The starting design is a nanobody directed at prefoldin subunit 3, and it does not settle into any reliable position on that target. Structures here are modeled, and every effect on binding is a prediction drawn from them. Residues are numbered sequentially along each chain, without an antibody scheme.

Target sequence: STAKDITLKYTIIYNMKKYKIKQMLEILKYMQKKKETTNSMETRFLLADNLYCKASVPPTDKVCLWLGANVMLEYDIDKAQTLLEKNLSTATKNIDALKEDLDFLRDQFTTTEVNMARVYNWDVKRRNKDDSTKSKV

Starting nanobody: EVQLVESGGGVVQPGGSLRLSCVASRISIGFLVMAWYRQTPGNQRDWLATIVFDGTTKYADSVKGRFTVSRDNAKNTVYLQMNSLRPEDTALYYCRDEIFEYWGQGTLVTVSS

Structure prediction before any mutation:
Amino acid sequence: STAKDITLKYTIIYNMKKYKIKQMLEILKYMQKKKETTNSMETRFLLADNLYCKASVPPTDKVCLWLGANVMLEYDIDKAQTLLEKNLSTATKNIDALKEDLDFLRDQFTTTEVNMARVYNWDVKRRNKDDSTKSKV
Amino acid sequence: EVQLVESGGGVVQPGGSLRLSCVASRISIGFLVMAWYRQTPGNQRDWLATIVFDGTTKYADSVKGRFTVSRDNAKNTVYLQMNSLRPEDTALYYCRDEIFEYWGQGTLVTVSS
Repeated sequence: STAKDITLKYTIIYNMKKYKIKQMLEILKYMQKKKETTNSMETRFLLADNLYCKASVPPTDKVCLWLGANVMLEYDIDKAQTLLEKNLSTATKNIDALKEDLDFLRDQFTTTEVNMARVYNWDVKRRNKDDSTKSKV
Repeated sequence: EVQLVESGGGVVQPGGSLRLSCVASRISIGFLVMAWYRQTPGNQRDWLATIVFDGTTKYADSVKGRFTVSRDNAKNTVYLQMNSLRPEDTALYYCRDEIFEYWGQGTLVTVSS
């Protein structure tokens, strides 16, 4: 059960990351289009709790990626797309591997539940004069 | 499944050196951002160092100049060279993949007289 819970947790995390990567790729495609049309992008950024600043961003071919604690690096949009596409491929492979692990664990869990029921039923037959009711083994 | 396995921890006297290793399985570090963290009992994990797939490195102020992160893509391994070790460097050391958030199991470093 604990191994199944951990595997399910990582499956959820990877699906969220896959979704976020797809969103970033769509934004990068949009930015490339805006560069060709010279249109600015409107955005709002947080100044303080519940207070935002409205801003207009001129067309650009640069983005910054947050790569972990204290690491933010600037990339051309083309390079950012290549990196994110590679990460999307890796996320997809990891999700598939986790699905296989979940299927295996589900089969093992079902087998364990059946065996526990068999042990419990055997134990009840053995204790037909015993009034102990707290054993679950 | 993806695994990160740390090794190289041990007991060392103050001023000594250790080299930690983190071997990755079923994921290539050549396209990842790999980092080292450490944790003392009752505290959160503290970031120490990061190495990016392009070779860029970054360090926490507490270890800058004493620790060096490096990698060997052929061995799919990240290293942390720790020099001039102090008793306050005693901790459980973890490697982490910052892209997909995998953690290793940790390797213990004890710096004591």

Each variant is compared with the template, the best design so far. All edits are to the binder.

The variant combining Phe31→Met and Val33→Ile in CDR1 with Val52→Ile in CDR2 is predicted to bind more weakly than the template. All three positions stay hydrophobic, and the binder still lacks a dependable pose, so no contact explains the loss and no single edit can be blamed.

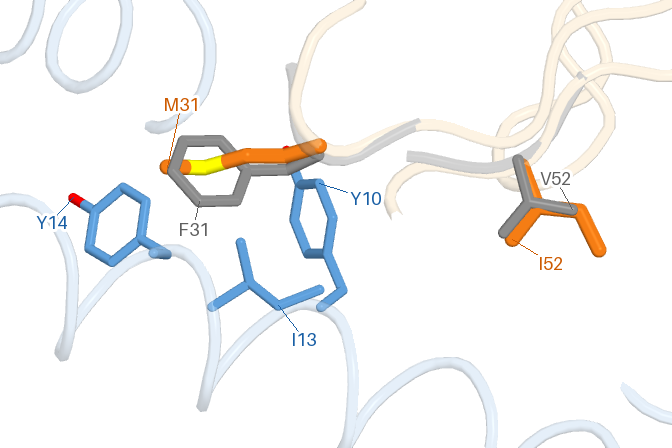
Val52→Ile and Phe31→Met with target Tyr10, Ile13 and Tyr14, the old binder overlaid on the new pose; old side chains are gray, new ones orange and target residues blue. Dashes in these pictures mark polar contacts in a single prediction; the text follows the consensus of the predictions, so the two can differ.

Judged against the template, the Phe31→Gly variant's modeled hold on the target is firmer. A defined pose appears, with the Gly31 backbone hydrogen-bonding to Thr90 on a target helix. Removing the ring probably lets CDR1 approach closely enough to use its main chain. This variant becomes the template.

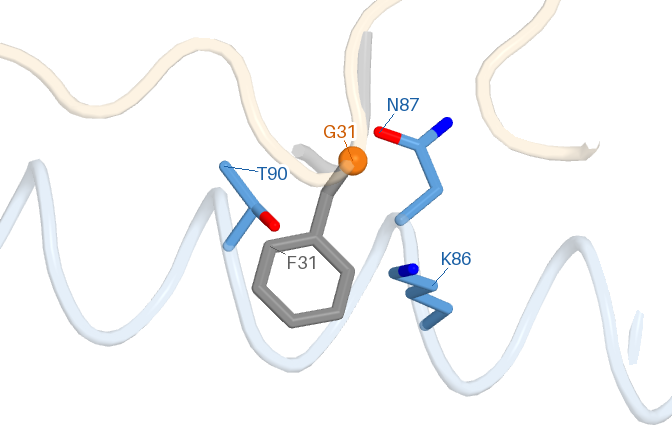
Phe31→Gly with target Lys86, Asn87 and Thr90, the old binder overlaid on the new pose.

If Ser28→Arg is introduced into CDR1, binding is expected to weaken. Ser28 makes a backbone hydrogen bond to target Asn94, whereas with arginine the whole pose becomes uncertain. A long, positive side chain may be hard to accommodate on a helix that carries Lys93. Serine stays.

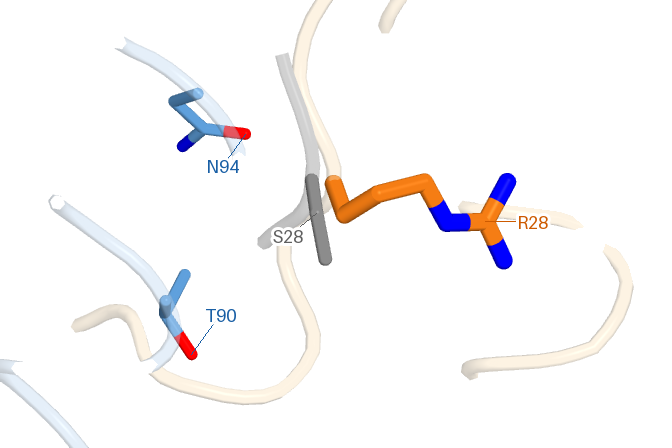
Ser28→Arg with target Thr90 and Asn94.

Following Glu101→Asp in CDR3, the complex is predicted to be about equally stable. Glu101 forms a salt bridge with target Lys17, while the shorter aspartate finds no lasting partner. That bridge apparently contributes little in this setting, and the template keeps glutamate.

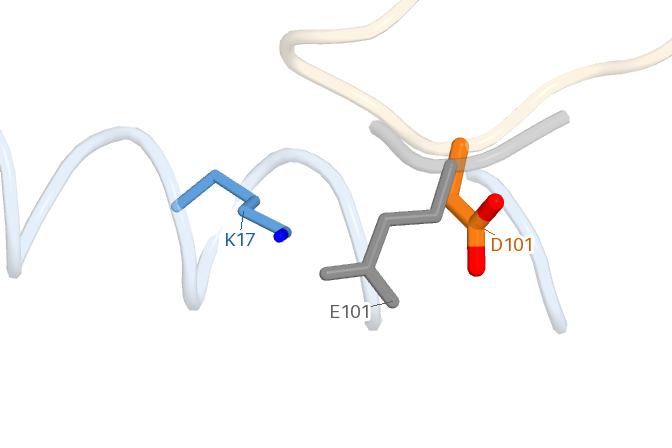
Glu101→Asp with target Lys17.

The Gly31→Met variant is expected to show weaker binding than the template. The backbone hydrogen bond to target Thr90 goes, along with any well-defined pose. Phenylalanine and methionine both leave the binder unsettled, which suggests that this spot has no room for a large side chain. Glycine is retained.

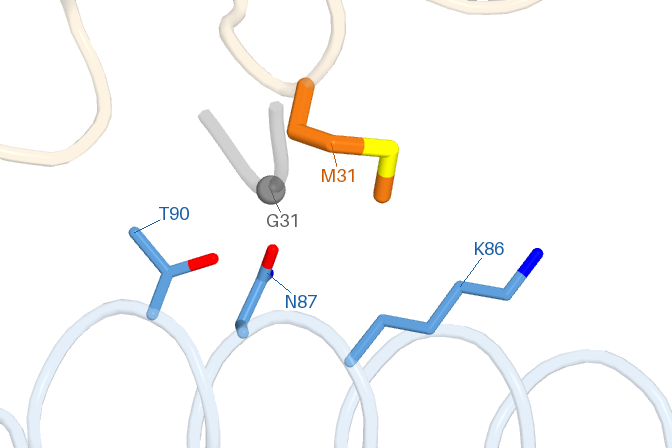
Gly31→Met with target Lys86, Asn87 and Thr90.

Against the template, Glu98→Gly in CDR3 gives a firmer predicted hold. Either residue only grazes target Leu67, Gly68 and Ala69, where a strand runs into a loop, so the visible changes lie elsewhere. Binder Trp47 and Thr50 gain hydrogen bonds to the Ala69 backbone, and Gly31 gains one to target Asn87. Binder Val33, Trp47 and Phe100 give up packing on Leu67, Val71 and Ala91, respectively. Removing a charged side chain from beside this uncharged loop plausibly lets it seat better. The edit is carried forward.

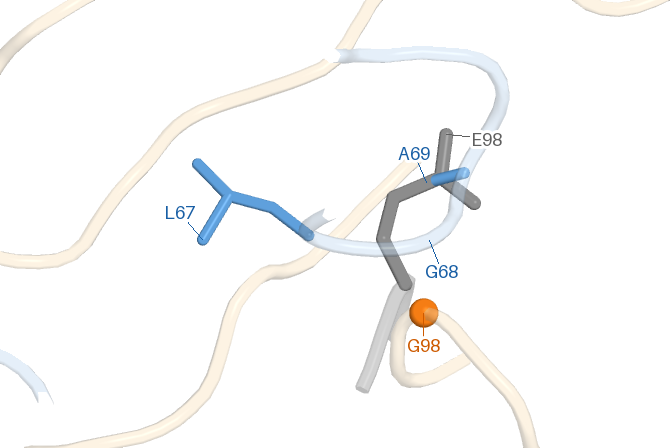
Glu98→Gly with target Leu67, Gly68 and Ala69.

With Ala35→Tyr in CDR1, binding is expected to weaken sharply. Alanine makes only glancing contact with target Ala69, while tyrosine packs against Gly68 and Ala69 and hydrogen-bonds to the Leu67 backbone. However, binder Trp47 and Thr50 both lose their bonds to Ala69, and Trp47 leaves target Asn70. The ring seems to push the loop out of a better arrangement, so alanine stays.

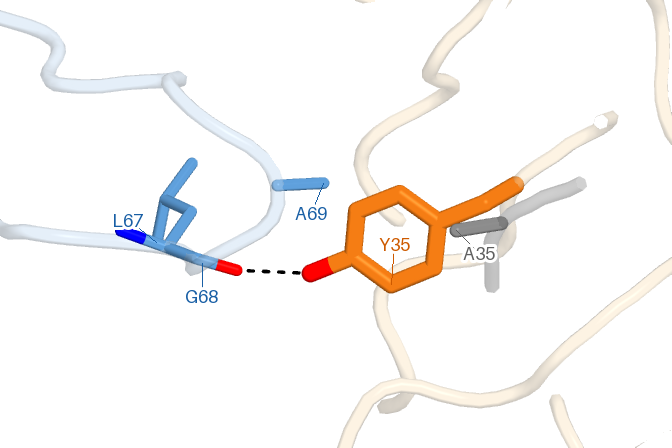
Ala35→Tyr with target Leu67, Gly68 and Ala69.

Following Thr50→Trp in CDR2, the modeled complex is far less stable. Threonine hydrogen-bonds to the target's Ala69 backbone and packs against Ala69 and Val71; tryptophan keeps only Val71. Binder Trp47 loses Ala69 and Asn70, and Gly31 loses Asn87, despite new packing by Ser28, Val33 and Ile99. A small hydroxyl-bearing residue appears to fit this loop much better, and the edit is dropped.

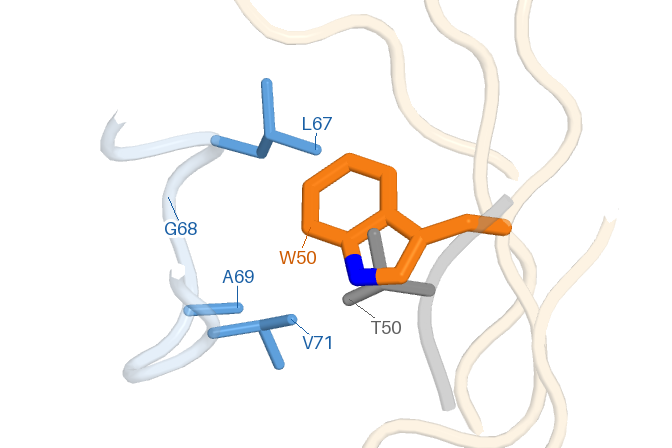
Thr50→Trp with target Leu67, Gly68, Ala69 and Val71.

The Leu32→Phe variant, in CDR1, is predicted to bind less strongly than the template. Both side chains rest against Tyr14 and Thr90, on separate target helices. With phenylalanine, binder Val33 picks up target Leu67, but Gly31 loses its bond to Thr90. The larger ring may nudge the neighboring backbone away, and leucine is kept.

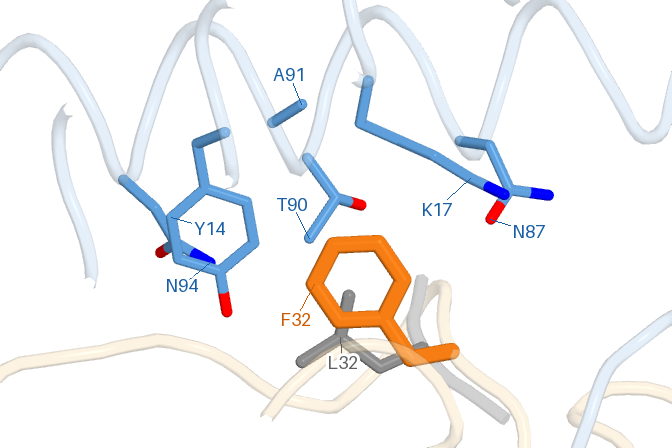
Leu32→Phe with target Tyr14, Lys17, Asn87, Thr90, Ala91 and Asn94.

Compared with the template, the Asp97→Gly variant's computed hold is looser. In CDR3, Asp97 only brushes target Tyr14, and glycine has no consistent contact. Yet binder Gly31 loses its bonds to Asn87 and Thr90, and Leu32 comes off Thr90, while Val33 and Ile99 gain packing. Aspartate may help position the binder's loops more than its light contact suggests, and it remains.

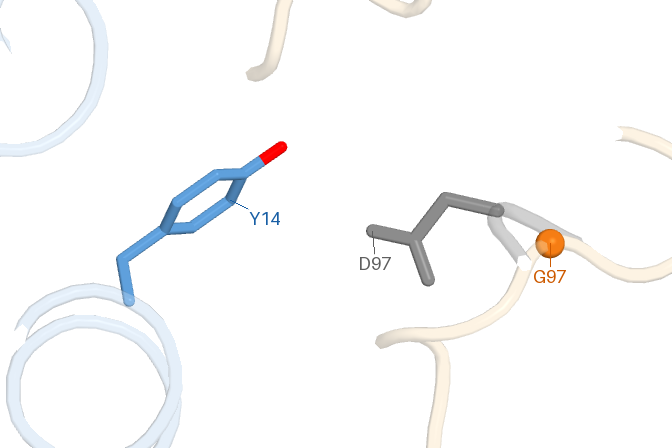
Asp97→Gly with target Tyr14.

If Ser28→Asn is introduced, binding is predicted to stay about the same. Both small polar residues make the backbone hydrogen bond to target Asn94, and the amide adds no new contact. The template keeps serine.

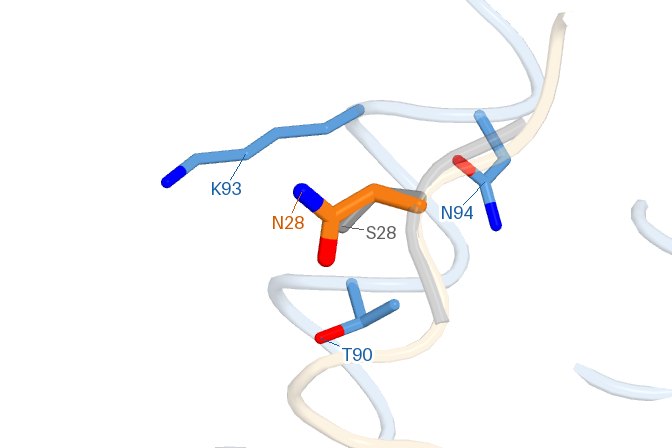
Ser28→Asn with target Thr90, Lys93 and Asn94.

Following Phe53→Leu in CDR2, the complex is expected to be more stable. Leucine covers the same helical patch as phenylalanine, target Leu83, Lys86 and Asn87, and binder Ile99 gains packing on target Tyr14. A smaller aliphatic group may fit the patch more comfortably, though the contacts say little about why. Leu53 joins the template.

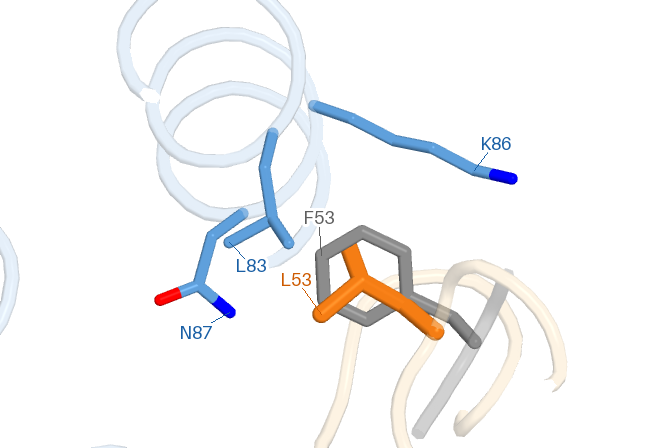
Phe53→Leu with target Leu83, Lys86 and Asn87.

The Ser28→Ile variant is predicted to show much weaker binding than the template. Isoleucine keeps the backbone bond to target Asn94 and adds packing on Thr90 and Lys93. Further along CDR1, though, Gly31 loses both hydrogen bonds, and Leu32 leaves Thr90 while it and Val33 gain contact with target Leu67. The branched side chain appears to shift the loop in this background, so the template is unchanged.

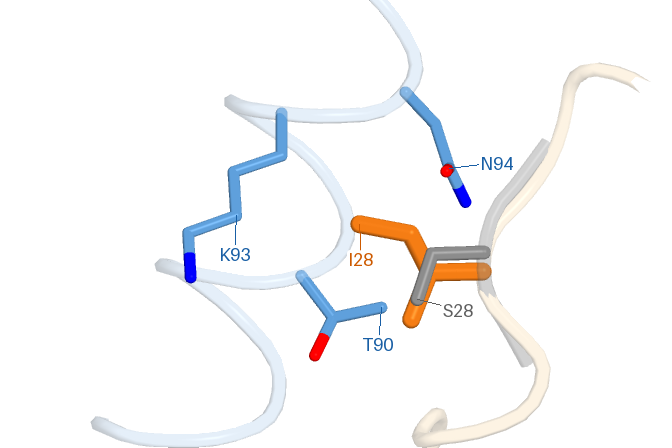
Ser28→Ile with target Thr90, Lys93 and Asn94.

Judged against the template, the variant combining Ser28→Ile with Ile99→Glu and Phe100→Ile in CDR3 has a firmer modeled hold. Ile28 again touches target Thr90, Lys93 and Asn94. Where Ile99 packs on target Tyr14 and Lys17, Glu99 lies along Lys17 and forms a salt bridge with it. Phe100 has no stable partner, whereas Ile100 packs against Tyr10, Ile13 and Tyr14 on the same helix.

Binder Ile27 also gains Tyr10, Asp54 gains Leu83, and Gly98 makes a backbone-to-backbone hydrogen bond with Ala69. Gly31 loses Thr90 but keeps Asn87. Since Ile28 alone does badly, the CDR3 pair probably offsets its cost or changes how it fits, but the two cannot be credited separately. All three edits enter the template.

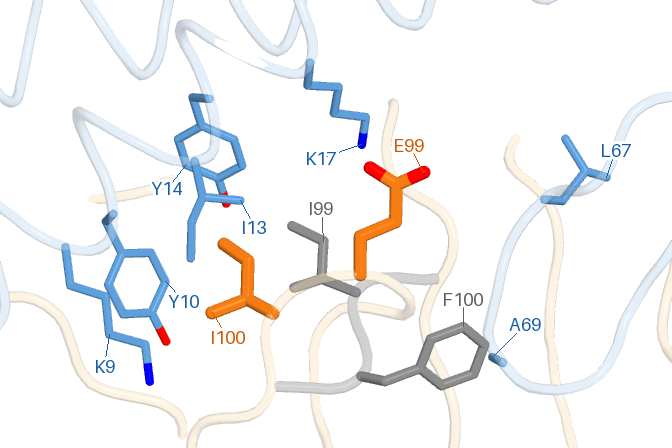
Ile99→Glu and Phe100→Ile with target Lys9, Tyr10, Ile13, Tyr14, Lys17, Leu67 and Ala69.

If Val33→Ile is introduced on its own, binding is expected to weaken. Valine just skims target Leu67, Gly68 and Ala69. Isoleucine packs on Leu67, but binder Gly98 loses its bond to Ala69, suggesting that even one extra carbon crowds the loop. Valine stays.

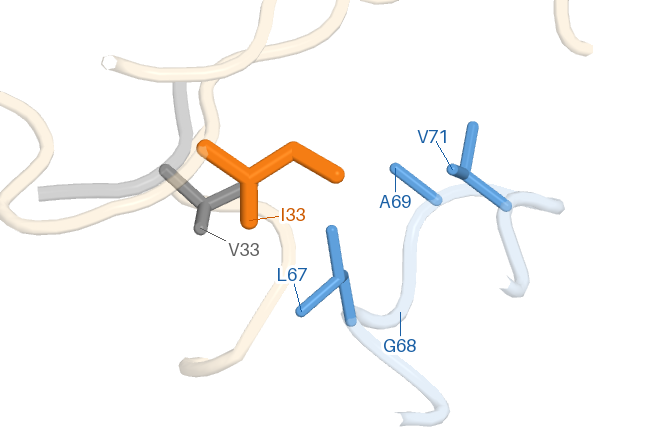
Val33→Ile with target Leu67, Gly68, Ala69 and Val71.

The best design therefore carries Ser28→Ile, Phe31→Gly, Phe53→Leu, Glu98→Gly, Ile99→Glu and Phe100→Ile. It has a well-defined modeled interface and is predicted to bind far better than the start.

Final nanobody: EVQLVESGGGVVQPGGSLRLSCVASRIIIGGLVMAWYRQTPGNQRDWLATIVLDGTTKYADSVKGRFTVSRDNAKNTVYLQMNSLRPEDTALYYCRDGEIEYWGQGTLVTVSS

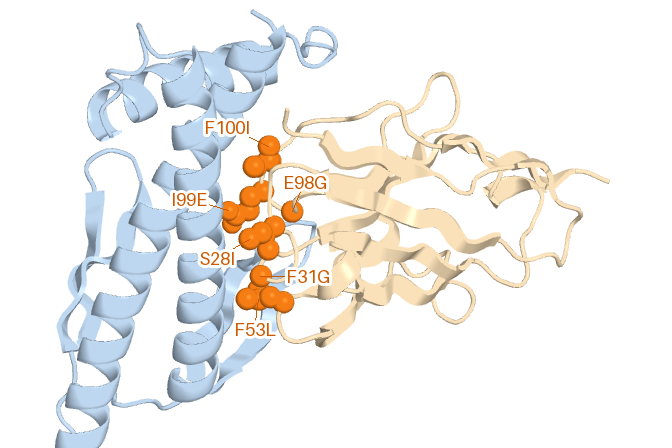
The whole final complex, with the target pale blue, the binder pale orange and side chains that differ from the start as orange spheres.

The predictions favor a binder that engages two helices and the loop around target Ala69. That loop appears to want hydrogen bonds to its backbone, supplied by binder Trp47, Thr50 and Gly98, with small residues at binder positions 33 and 35 leaving it room.

Along the target helix from Leu83 to Asp101, the models favor glycine at binder position 31, leucine over phenylalanine at 32 and 53, and a backbone bond from position 28 to Asn94. Serine and asparagine serve equally at 28, arginine fares worse, and isoleucine is supported only alongside the edits at 99 and 100. Binder Arg26 pairs with target Asp101, though its contribution is untested.

On the other helix, the favored arrangement sets hydrophobic binder residues, including Ile27, Ile100 and Tyr102, around target Tyr10, with Glu99 at Lys17 and Asp97 hydrogen-bonded to Tyr14. The main thing to avoid is added bulk at binder positions 31, 32, 33, 35 and 50, where larger side chains cost hydrogen bonds and predicted affinity even when they make new contacts.